User: What surface of the target does this binder cover?

Model: The nanobody covers a largely helical patch toward the C-terminus of a Pseudomonas protein with an antitoxin Xre/MbcA/ParS-like toxin-binding domain, along with a neighbouring loop. All structures and outcomes here are model predictions, not experimental measurements.

User: These are the sequences, each numbered sequentially rather than by an antibody scheme.

Target: MLIEFDLNHNDAQALLHHCTEHQPSSEDFRENARLREALETLAEAINDVMSPREESPKSSETIDPQLLDAAMAIFGDKKSAVDWLSKPLRTLGAKRPRDVSIEHALTLLARIEHGFGA

Starting nanobody: QVQLVESGGGSVQAGGSLRLSCAASGSISSLDAMGWYRQAPGKQRELVAAIFRYGRTKYADFVKGRFTISRDNAKNTVYLQMNSLKPEDTAVYYCKALDVNYKGSYLGYDYWGQGTQVTVSS

Modelled complex:
């Protein structure tokens, strides 16, 4: 089924946030699973539209110090942090965390940190 | 898709030891973090221990050096060695994993096991 929305950036960001954080908790496990899958599909579509697609100017040899510090806090040392920041991820359209917007890369790191708490 | 299966739970006397295992149905080397939570009756689920992708570990304060988390990438398994067990450690223990590279996900995906019961009698 094809559905088209015309969302401003703020509304799209809010909807994306809800889709990724909502945890279905009704007593109907089949409906919970169905809703989770639907939210995932919607989040993917929104993310695909909102991702920067042409401006990738961070193809430098230097990793942003803020990003490096955040990764070191999670993984324990610089070598591990650089390795993680340098591996292409499917969620980033096969780009490396060091090559995308610092906001997106920091959000992924925060997810790891807060998902298991530091 | 990763499925997590816990094992190694059971009953033990205080002061005893148990080793929990969490076997994954796929490679764990690409997972960003794995760990153990526990939930006693009437209490909220709480973190016990975590191991991050490159081997850094973290423990809840109540562990106080009694538990050790480790991983074996060749066996796709994470372990929790629990020593000097106390009745307060009685709970269902759950394995958790996080994959930030999960397909179609902006923030990744959490995997949970079904849990294994640990009972420590005085």
């Amino acid at each position: 089924m094809l559905i088209e929305f015309d969302l401003n950036h703020n509304d799209a960001q809010a909807l994306l946030h809800h889709c990724t954080e909502h945890q279905p908790s009704s007593e109907d496990f089949r409906e919970n699973a169905r809703l989770r899958e639907a939210l995932e599909t919607l989040a993917e579509a929104i993310n695909d539209v909102m991702s920067p697609r042409e401006e990738s100017p961070k193809s430098s040899e230097t990793i942003d110090p803020q990003l490096l510090d955040a990764a070191m806090a999670i993984f324990g040392d610089k070598k591990s942090a650089v390795d993680w920041l340098s591996k292409p991820l499917r969620t980033l359209g096969a780009k490396r965390p060091r090559d995308v917007s610092i906001e997106h890369a920091l959000t992924l790191l925060a997810r790891i940190e807060h998902g298991f708490g530091a | 898709q990763v499925q997590l299966v816990e094992s190694g739970g059971g009953s033990v006397q205080a002061g005893g030891s148990l080793r929990l295992s969490c076997a994954a149905s796929g490679s764990i080397s690409s997972l960003d973090a794995m760990g153990w939570y526990r939930q006693a009756p009437g209490k909220q689920r709480e973190l016990v221990a975590a191991i991050f992708r490159y081997g850094r570990t973290k423990y809840a304060d109540f562990v106080k050096g009694r538990f050790t988390i480790s991983r074996d990438n060749a066996k796709n398994t994470v372990y929790l060695q629990m020593n000097s067990l106390k009745p307060e450690d009685t709970a269902v223990y759950y394995c958790k994993a996080l994959d930030v590279n999960y397909k179609g996900s902006y923030l990744g995906y959490d995997y949970w096991g079904q849990g294994t019961q640990v009972t420590v009698s005085s």

Every change is to the nanobody, and each round is compared with the parent sequence, the best so far. Round one puts lysine in place of Arg53 and Ser105, phenylalanine in place of Tyr54 and threonine in place of Gly108. What happens?

Model: In CDR2, Arg53 touches target Phe75, and Tyr54 hydrogen-bonds to target Asp83 and the Trp84 backbone. In CDR3, Ser105 bonds to target Thr91 and Gly108 grazes Arg111. The variant ranks lower. Thr108 rests against Arg111, but both lysines make only faint contact, and Phe54 loses both hydrogen bonds. Its missing hydroxyl may contribute.

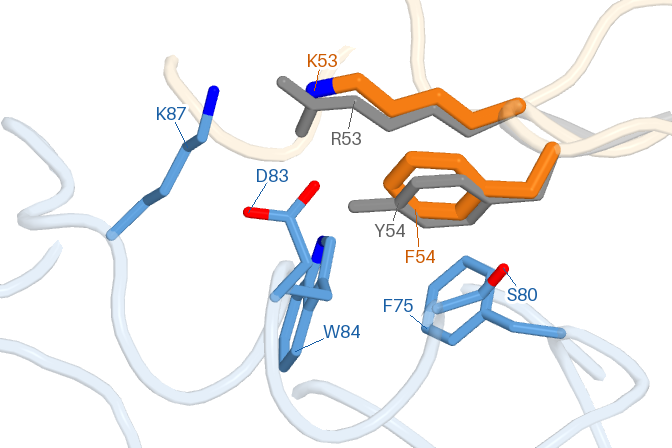
Phenylalanine in place of Tyr54 and lysine in place of Arg53 near target Phe75, Asp83 and Trp84, with old side chains gray, new ones orange and target residues blue. Throughout, dashed lines are the polar contacts of just the one model drawn; a bond that most other predictions lack is treated as absent in the text.

User: What about serine in place of Phe52 and threonine in place of Ala97?

Model: Phe52 lies against the target's hydrophobic Ile74, Ile112 and Phe116, while Ala97 just brushes Phe116. The predicted effect is strongly negative. No reliable binding arrangement emerges, plausibly because small, polar serine cannot cover that patch.

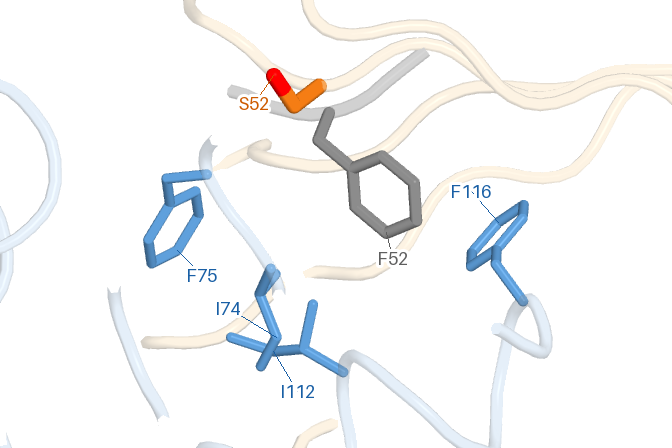
Serine in place of Phe52, overlaid on the parent pose near target Ile74, Ile112 and Phe116.

User: And proline in place of Arg53, with valine in place of Asn101?

Model: Arg53 touches target Phe75 near the like-charged Lys87. Asn101, in CDR3, hydrogen-bonds to the target loop at Arg90 and Thr91. This pair ranks lower. Pro53 keeps the Phe75 contact, and Val101 touches Leu89 and bonds to Arg90 backbone to backbone. Valine's side chain cannot form hydrogen bonds, which may loosen the hold on the loop.

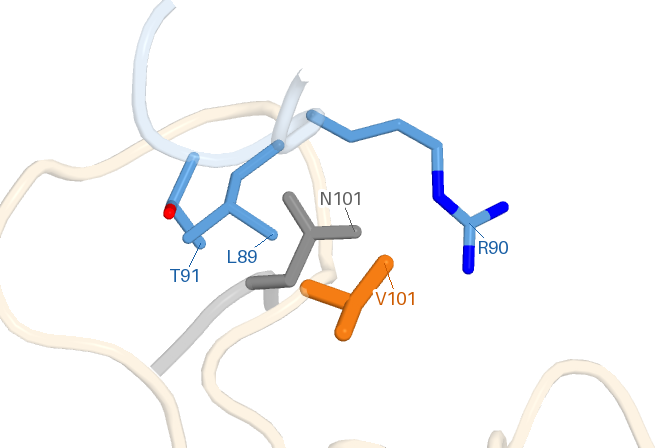
Valine in place of Asn101 beside target Leu89, Arg90 and Thr91.

User: How does asparagine in place of Phe52 fare, with phenylalanine in place of Tyr102?

Model: Phe52 covers the hydrophobic patch, whereas Tyr102 has no lasting target contact. The predicted effect is negative, and the nanobody's placement becomes uncertain. A polar group replacing the ring at 52 is the likelier cause.

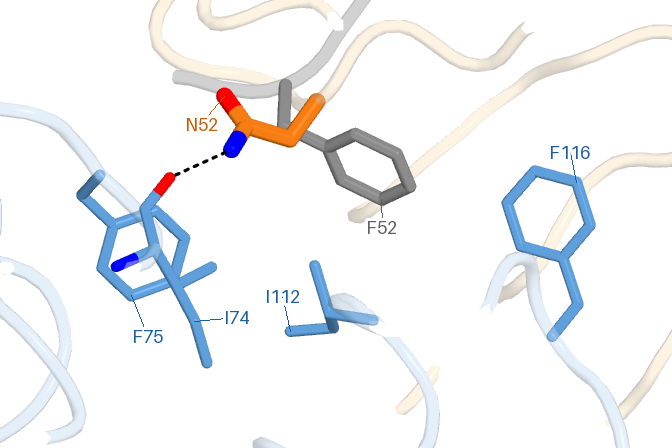
Asparagine in place of Phe52 near target Ile74, Phe75, Ile112 and Phe116.

User: Next come tyrosine in place of Arg53, isoleucine in place of Arg56, alanine in place of Leu98 and valine in place of Leu107.

Model: Both arginines touch target Phe75, and Arg56 bonds to the Ile74 backbone. Leu98 meets target Arg111, Ile112 and Phe116, and Leu107 meets Thr107 and Arg111. The design ranks far lower, without a dependable pose. Shortening both leucines probably sacrifices hydrophobic contact, though the four changes cannot be separated.

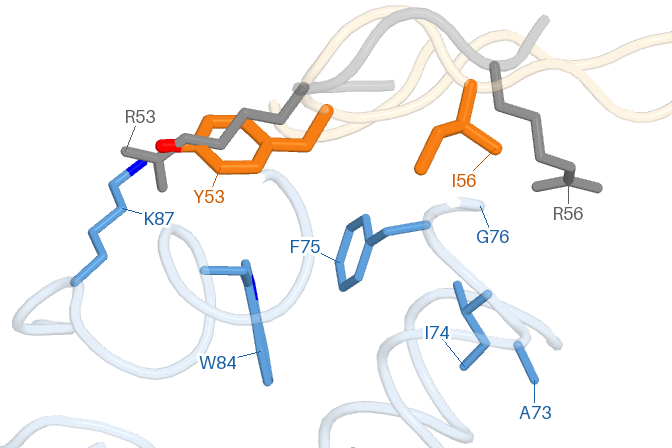
Isoleucine in place of Arg56 and tyrosine in place of Arg53 near target Ile74, Phe75 and Lys87.

User: What does asparagine in place of Ala33 do, with phenylalanine in place of Tyr54?

Model: Ala33, in CDR1, sits against target Phe116, and Tyr54 bonds to target Asp83 and Trp84. The predicted effect is strongly negative, leaving the complex uncertain. Phe54 still allows a pose in round one, so suspicion falls on the larger, polar asparagine crowding Phe116.

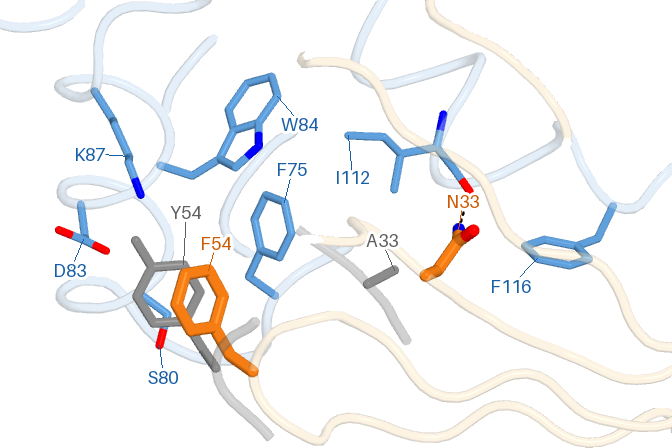
Phenylalanine in place of Tyr54 and asparagine in place of Ala33 near target Asp83, Trp84 and Phe116.

User: And aspartate in place of Asn101, with tyrosine in place of Gly104?

Model: Asn101 holds the target loop from Leu89 to Thr91, and Gly104 has no consistent contact. This variant ranks higher and becomes the parent sequence, with both changes. Asp101 preserves the loop's hydrogen bonds and adds a salt bridge to target Arg90. Tyr104 finds no steady partner, so adding a complementary charge while keeping the shape is the likelier explanation.

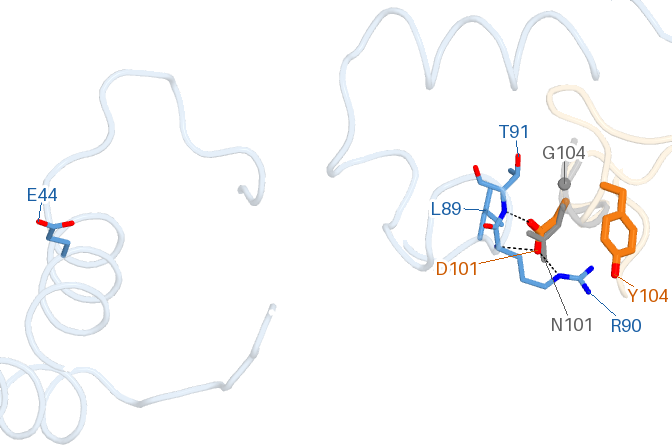
Aspartate in place of Asn101 and tyrosine in place of Gly104, with target Leu89, Arg90 and Thr91.

User: What follows from glutamine in place of Gly35 and histidine in place of Asp101?

Model: Gly35 skims target Phe116, and Asp101 pairs with target Arg90. The result ranks far lower. The nanobody shifts, and His101 lies against target Trp84 and Leu89, without the salt bridge or loop hydrogen bonds. Nanobody Ala33 and Tyr37 lose their fit against Phe116, perhaps because Gln35 needs more room.

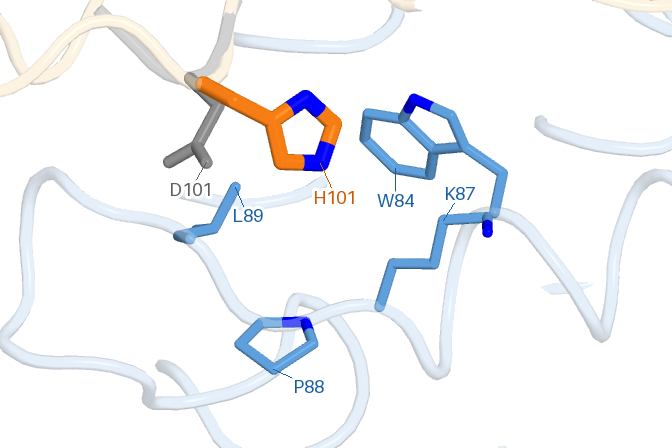
Histidine in place of Asp101, with the parent overlaid on the new pose, near target Trp84 and Leu89.

User: How about valine in place of Met34 and methionine in place of Arg53?

Model: Met34 only grazes target Phe116, and Arg53 sits near the positive target Lys87. The predicted effect is neutral, so the parent sequence stays. Val34 is equally peripheral, and Met53 lightly touches target Phe75, Trp84 and Lys87. Relief of charge repulsion may be offset by Tyr54 losing its bond to target Asp83.

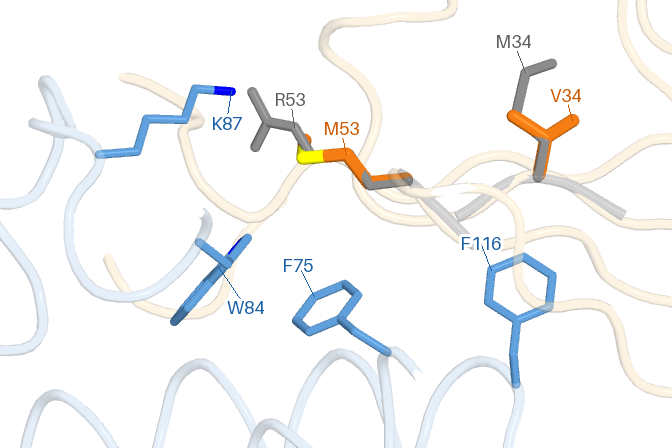
Methionine in place of Arg53 and valine in place of Met34 near target Phe75, Trp84, Lys87 and Phe116.

User: And aspartate in place of Gly35, with phenylalanine in place of Ala97?

Model: Both original residues are small and just reach target Phe116. The pair ranks lower. Neither replacement makes steady contact, the pose moves, and nanobody Ala33 and Lys96 come away from Phe116. Added bulk may disturb the surface that receives that ring.

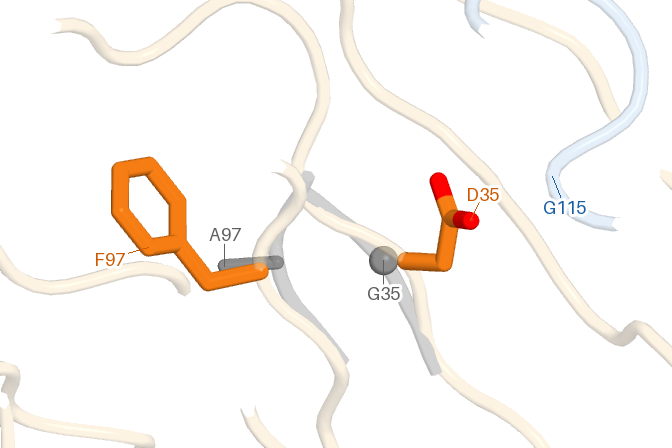
Aspartate in place of Gly35 and phenylalanine in place of Ala97, with target Gly115.

User: What about tryptophan in place of Arg53 and serine in place of Asp101?

Model: Arg53 neighbours target Lys87, and Asp101 grips the target's Arg90 loop. The predicted effect is strongly negative, with no trustworthy pose. Serine gives up the charge and some reach, although bulky tryptophan could also be responsible.

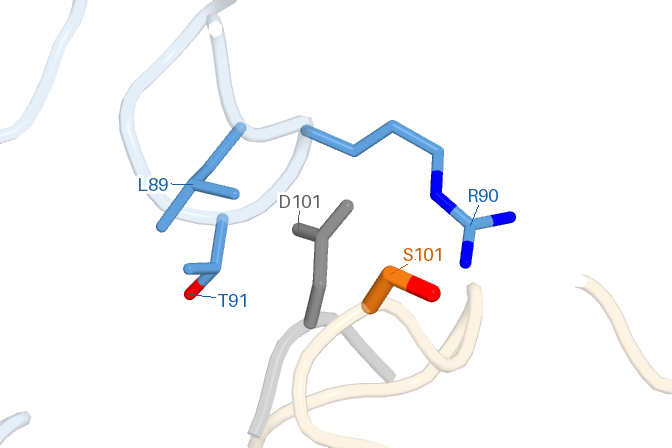
Serine in place of Asp101, overlaid on the parent pose beside target Leu89, Arg90 and Thr91.

User: Then leucine in place of Ala50 and asparagine in place of Asp110?

Model: Ala50 contacts target Phe116, and Asp110 forms a salt bridge with target Arg111. This design ranks far lower and cannot be placed with confidence. Leucine may crowd the ring, and neutral asparagine cannot keep the charge pair; either could explain it.

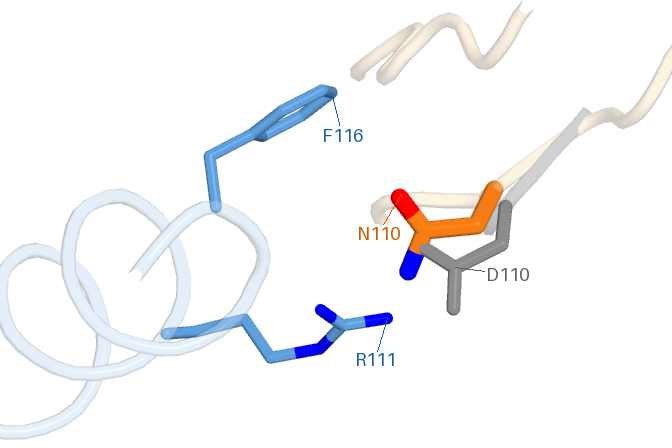
Asparagine in place of Asp110, overlaid on the parent pose near target Arg111 and Phe116.

User: Consider methionine in place of Phe52, phenylalanine in place of Tyr54, threonine in place of Asp99 and glycine in place of Asp101.

Model: Phe52 touches target Ile74 and Ile112, Tyr54 bonds to Asp83 and Trp84, and Asp101 pairs with Arg90. Asp99 has no regular partner. The predicted effect is strongly negative, and no clear pose remains. Altering three contact points together probably removes too much support.

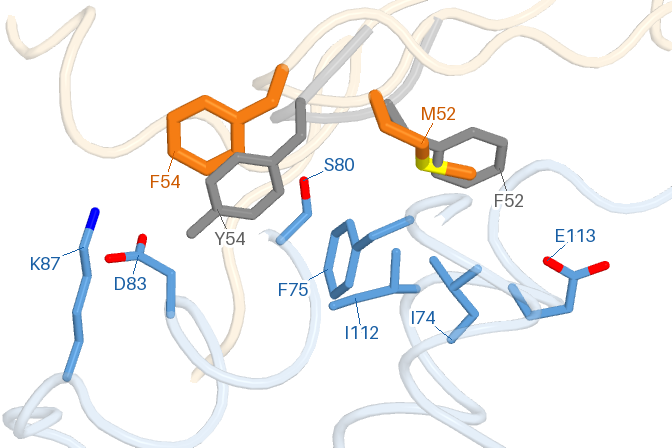
Phenylalanine in place of Tyr54 and methionine in place of Phe52, overlaid near target Ile74, Phe75, Asp83 and Ile112.

User: And valine in place of Met34, with asparagine in place of Tyr54?

Model: Met34 is marginal to the interface, while Tyr54's ring lies among target Phe75, Ser80, Asp83 and Trp84. The variant ranks far lower, its placement unresolved. Since Val34 is tolerated in round nine, losing that ring is the probable cause.

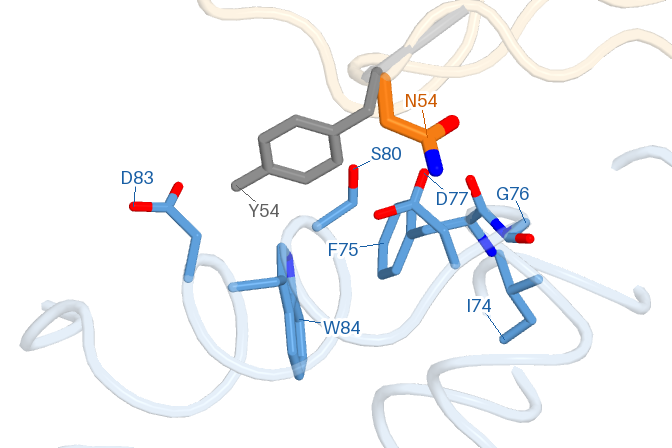
Asparagine in place of Tyr54, overlaid near target Phe75, Ser80, Asp83 and Trp84.

User: What of valine in place of Met34, glycine in place of Ser105, serine in place of Tyr106 and aspartate in place of Leu107?

Model: Met34 brushes target Phe116, Ser105 and Tyr106 brush target Thr91, and Leu107's backbone bonds to target Arg111. The design ranks about level, and the parent sequence is kept. Gly105 and Ser106 bond to Thr91 through their backbones, and Asp107 retains the Arg111 bond. Reliance on backbone contacts may explain this stretch's tolerance.

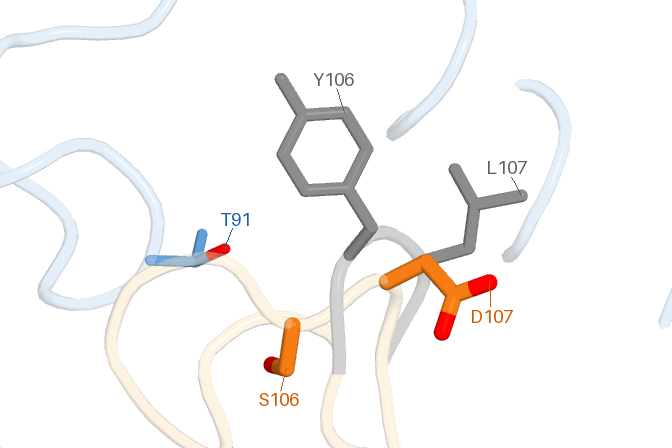
Serine in place of Tyr106 and aspartate in place of Leu107, with target Thr91.

User: How do methionine in place of Arg53 and histidine in place of Arg56 fare?

Model: Arg53 is near target Lys87, while Arg56 bonds to the target backbone at Ala73 and Ile74 and touches Phe75. The predicted effect is positive, and both changes enter the parent sequence. Met53 makes light contacts, His56 settles against target Phe75 and Gly76, and nanobody Phe52 gains contact with Phe75 and Phe116. Met53 brings no gain in round nine, so histidine's compact ring may be what helps, alone or in combination.

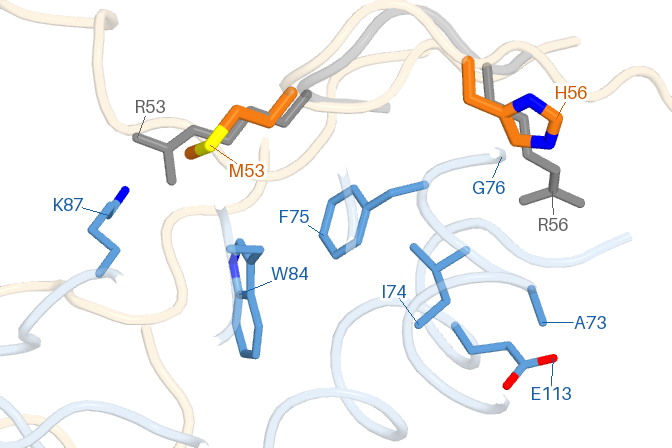
Histidine in place of Arg56 and methionine in place of Arg53 near target Ile74, Phe75, Gly76 and Lys87.

User: Now alanine in place of Asp32, arginine in place of His56, and aspartate in place of Leu98 and Tyr104?

Model: Asp32 hydrogen-bonds to target Trp84, His56 meets Phe75, Leu98 meets Arg111, Ile112 and Phe116, and Tyr104 skims the Arg90 loop. The variant ranks far lower, with no credible pose. Arg56 is tolerated in earlier parents, so likelier causes are the charge at hydrophobic position 98 and the lost Trp84 bond.

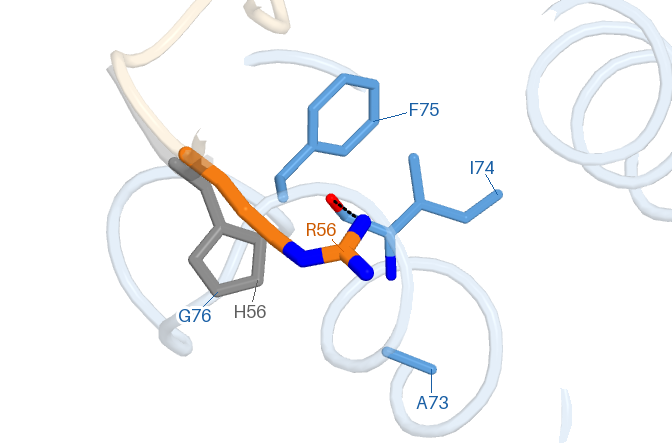
Arginine in place of His56 near target Ala73, Ile74, Phe75 and Gly76.

User: And valine in place of Met34, asparagine in place of Lys58, isoleucine in place of Val100 and tyrosine in place of Lys103?

Model: Met34 grazes target Phe116, Lys58 bonds to the Ala73 backbone, Val100 touches Ile112, and Lys103 brushes Arg90 and Thr91. This design ranks higher, and all four changes are kept. Asn58 bonds to the target's Phe116 backbone and touches Gly117, while Ile100 reaches Leu108 and Arg111. Val34 stays peripheral, and Tyr103 has no stable contact. The new contacts at 58 and 100 plausibly help, though neither is tested alone.

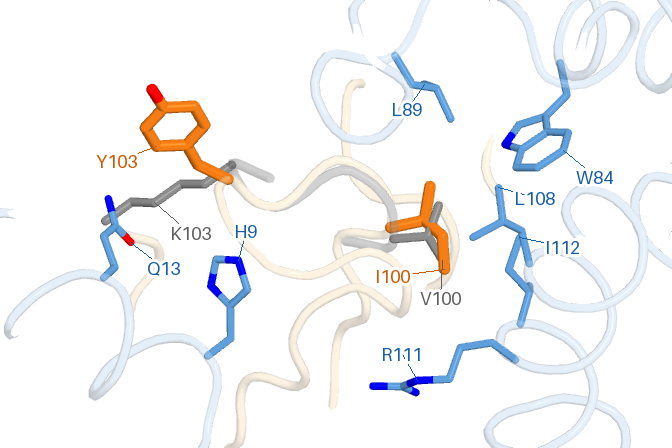
Isoleucine in place of Val100 and tyrosine in place of Lys103, with target Leu89, Leu108, Arg111 and Ile112.

User: Which design is best overall, and what does this target want?

Model: That last variant, which ranks far higher than the start and has a confidently predicted interface.

Final nanobody: QVQLVESGGGSVQAGGSLRLSCAASGSISSLDAVGWYRQAPGKQRELVAAIFMYGHTNYADFVKGRFTISRDNAKNTVYLQMNSLKPEDTAVYYCKALDIDYYYSYLGYDYWGQGTQVTVSS

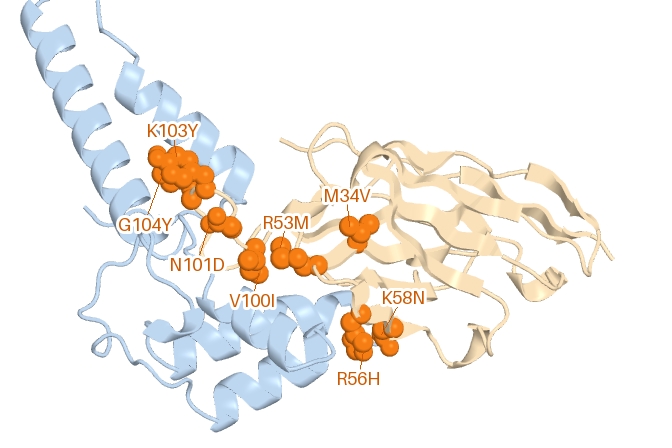
The final complex, with the target pale blue, the nanobody pale orange and side chains that differ from the start as orange spheres.

The predictions favor hydrophobic cover for target Ile112 and Phe116, supplied by nanobody Phe52 and Leu98, with Leu47 and the small Ala33 and Ala50 around Phe116. They favor Tyr54 and His56 against target Phe75, and Asp32 bonding to target Trp84. Acidic Asp101 and Asp110 answer target Arg90 and Arg111, while polar Asn58 and hydrophobic Ile100 extend the contact. Nanobody positions 34 and 105 to 107 appear more forgiving.

Since every round combines changes, these preferences are inferences. The predictions argue against enlarging nanobody positions 33, 35, 50 or 97, putting polar residues at 52 or 98, replacing Tyr54, or giving up either salt bridge.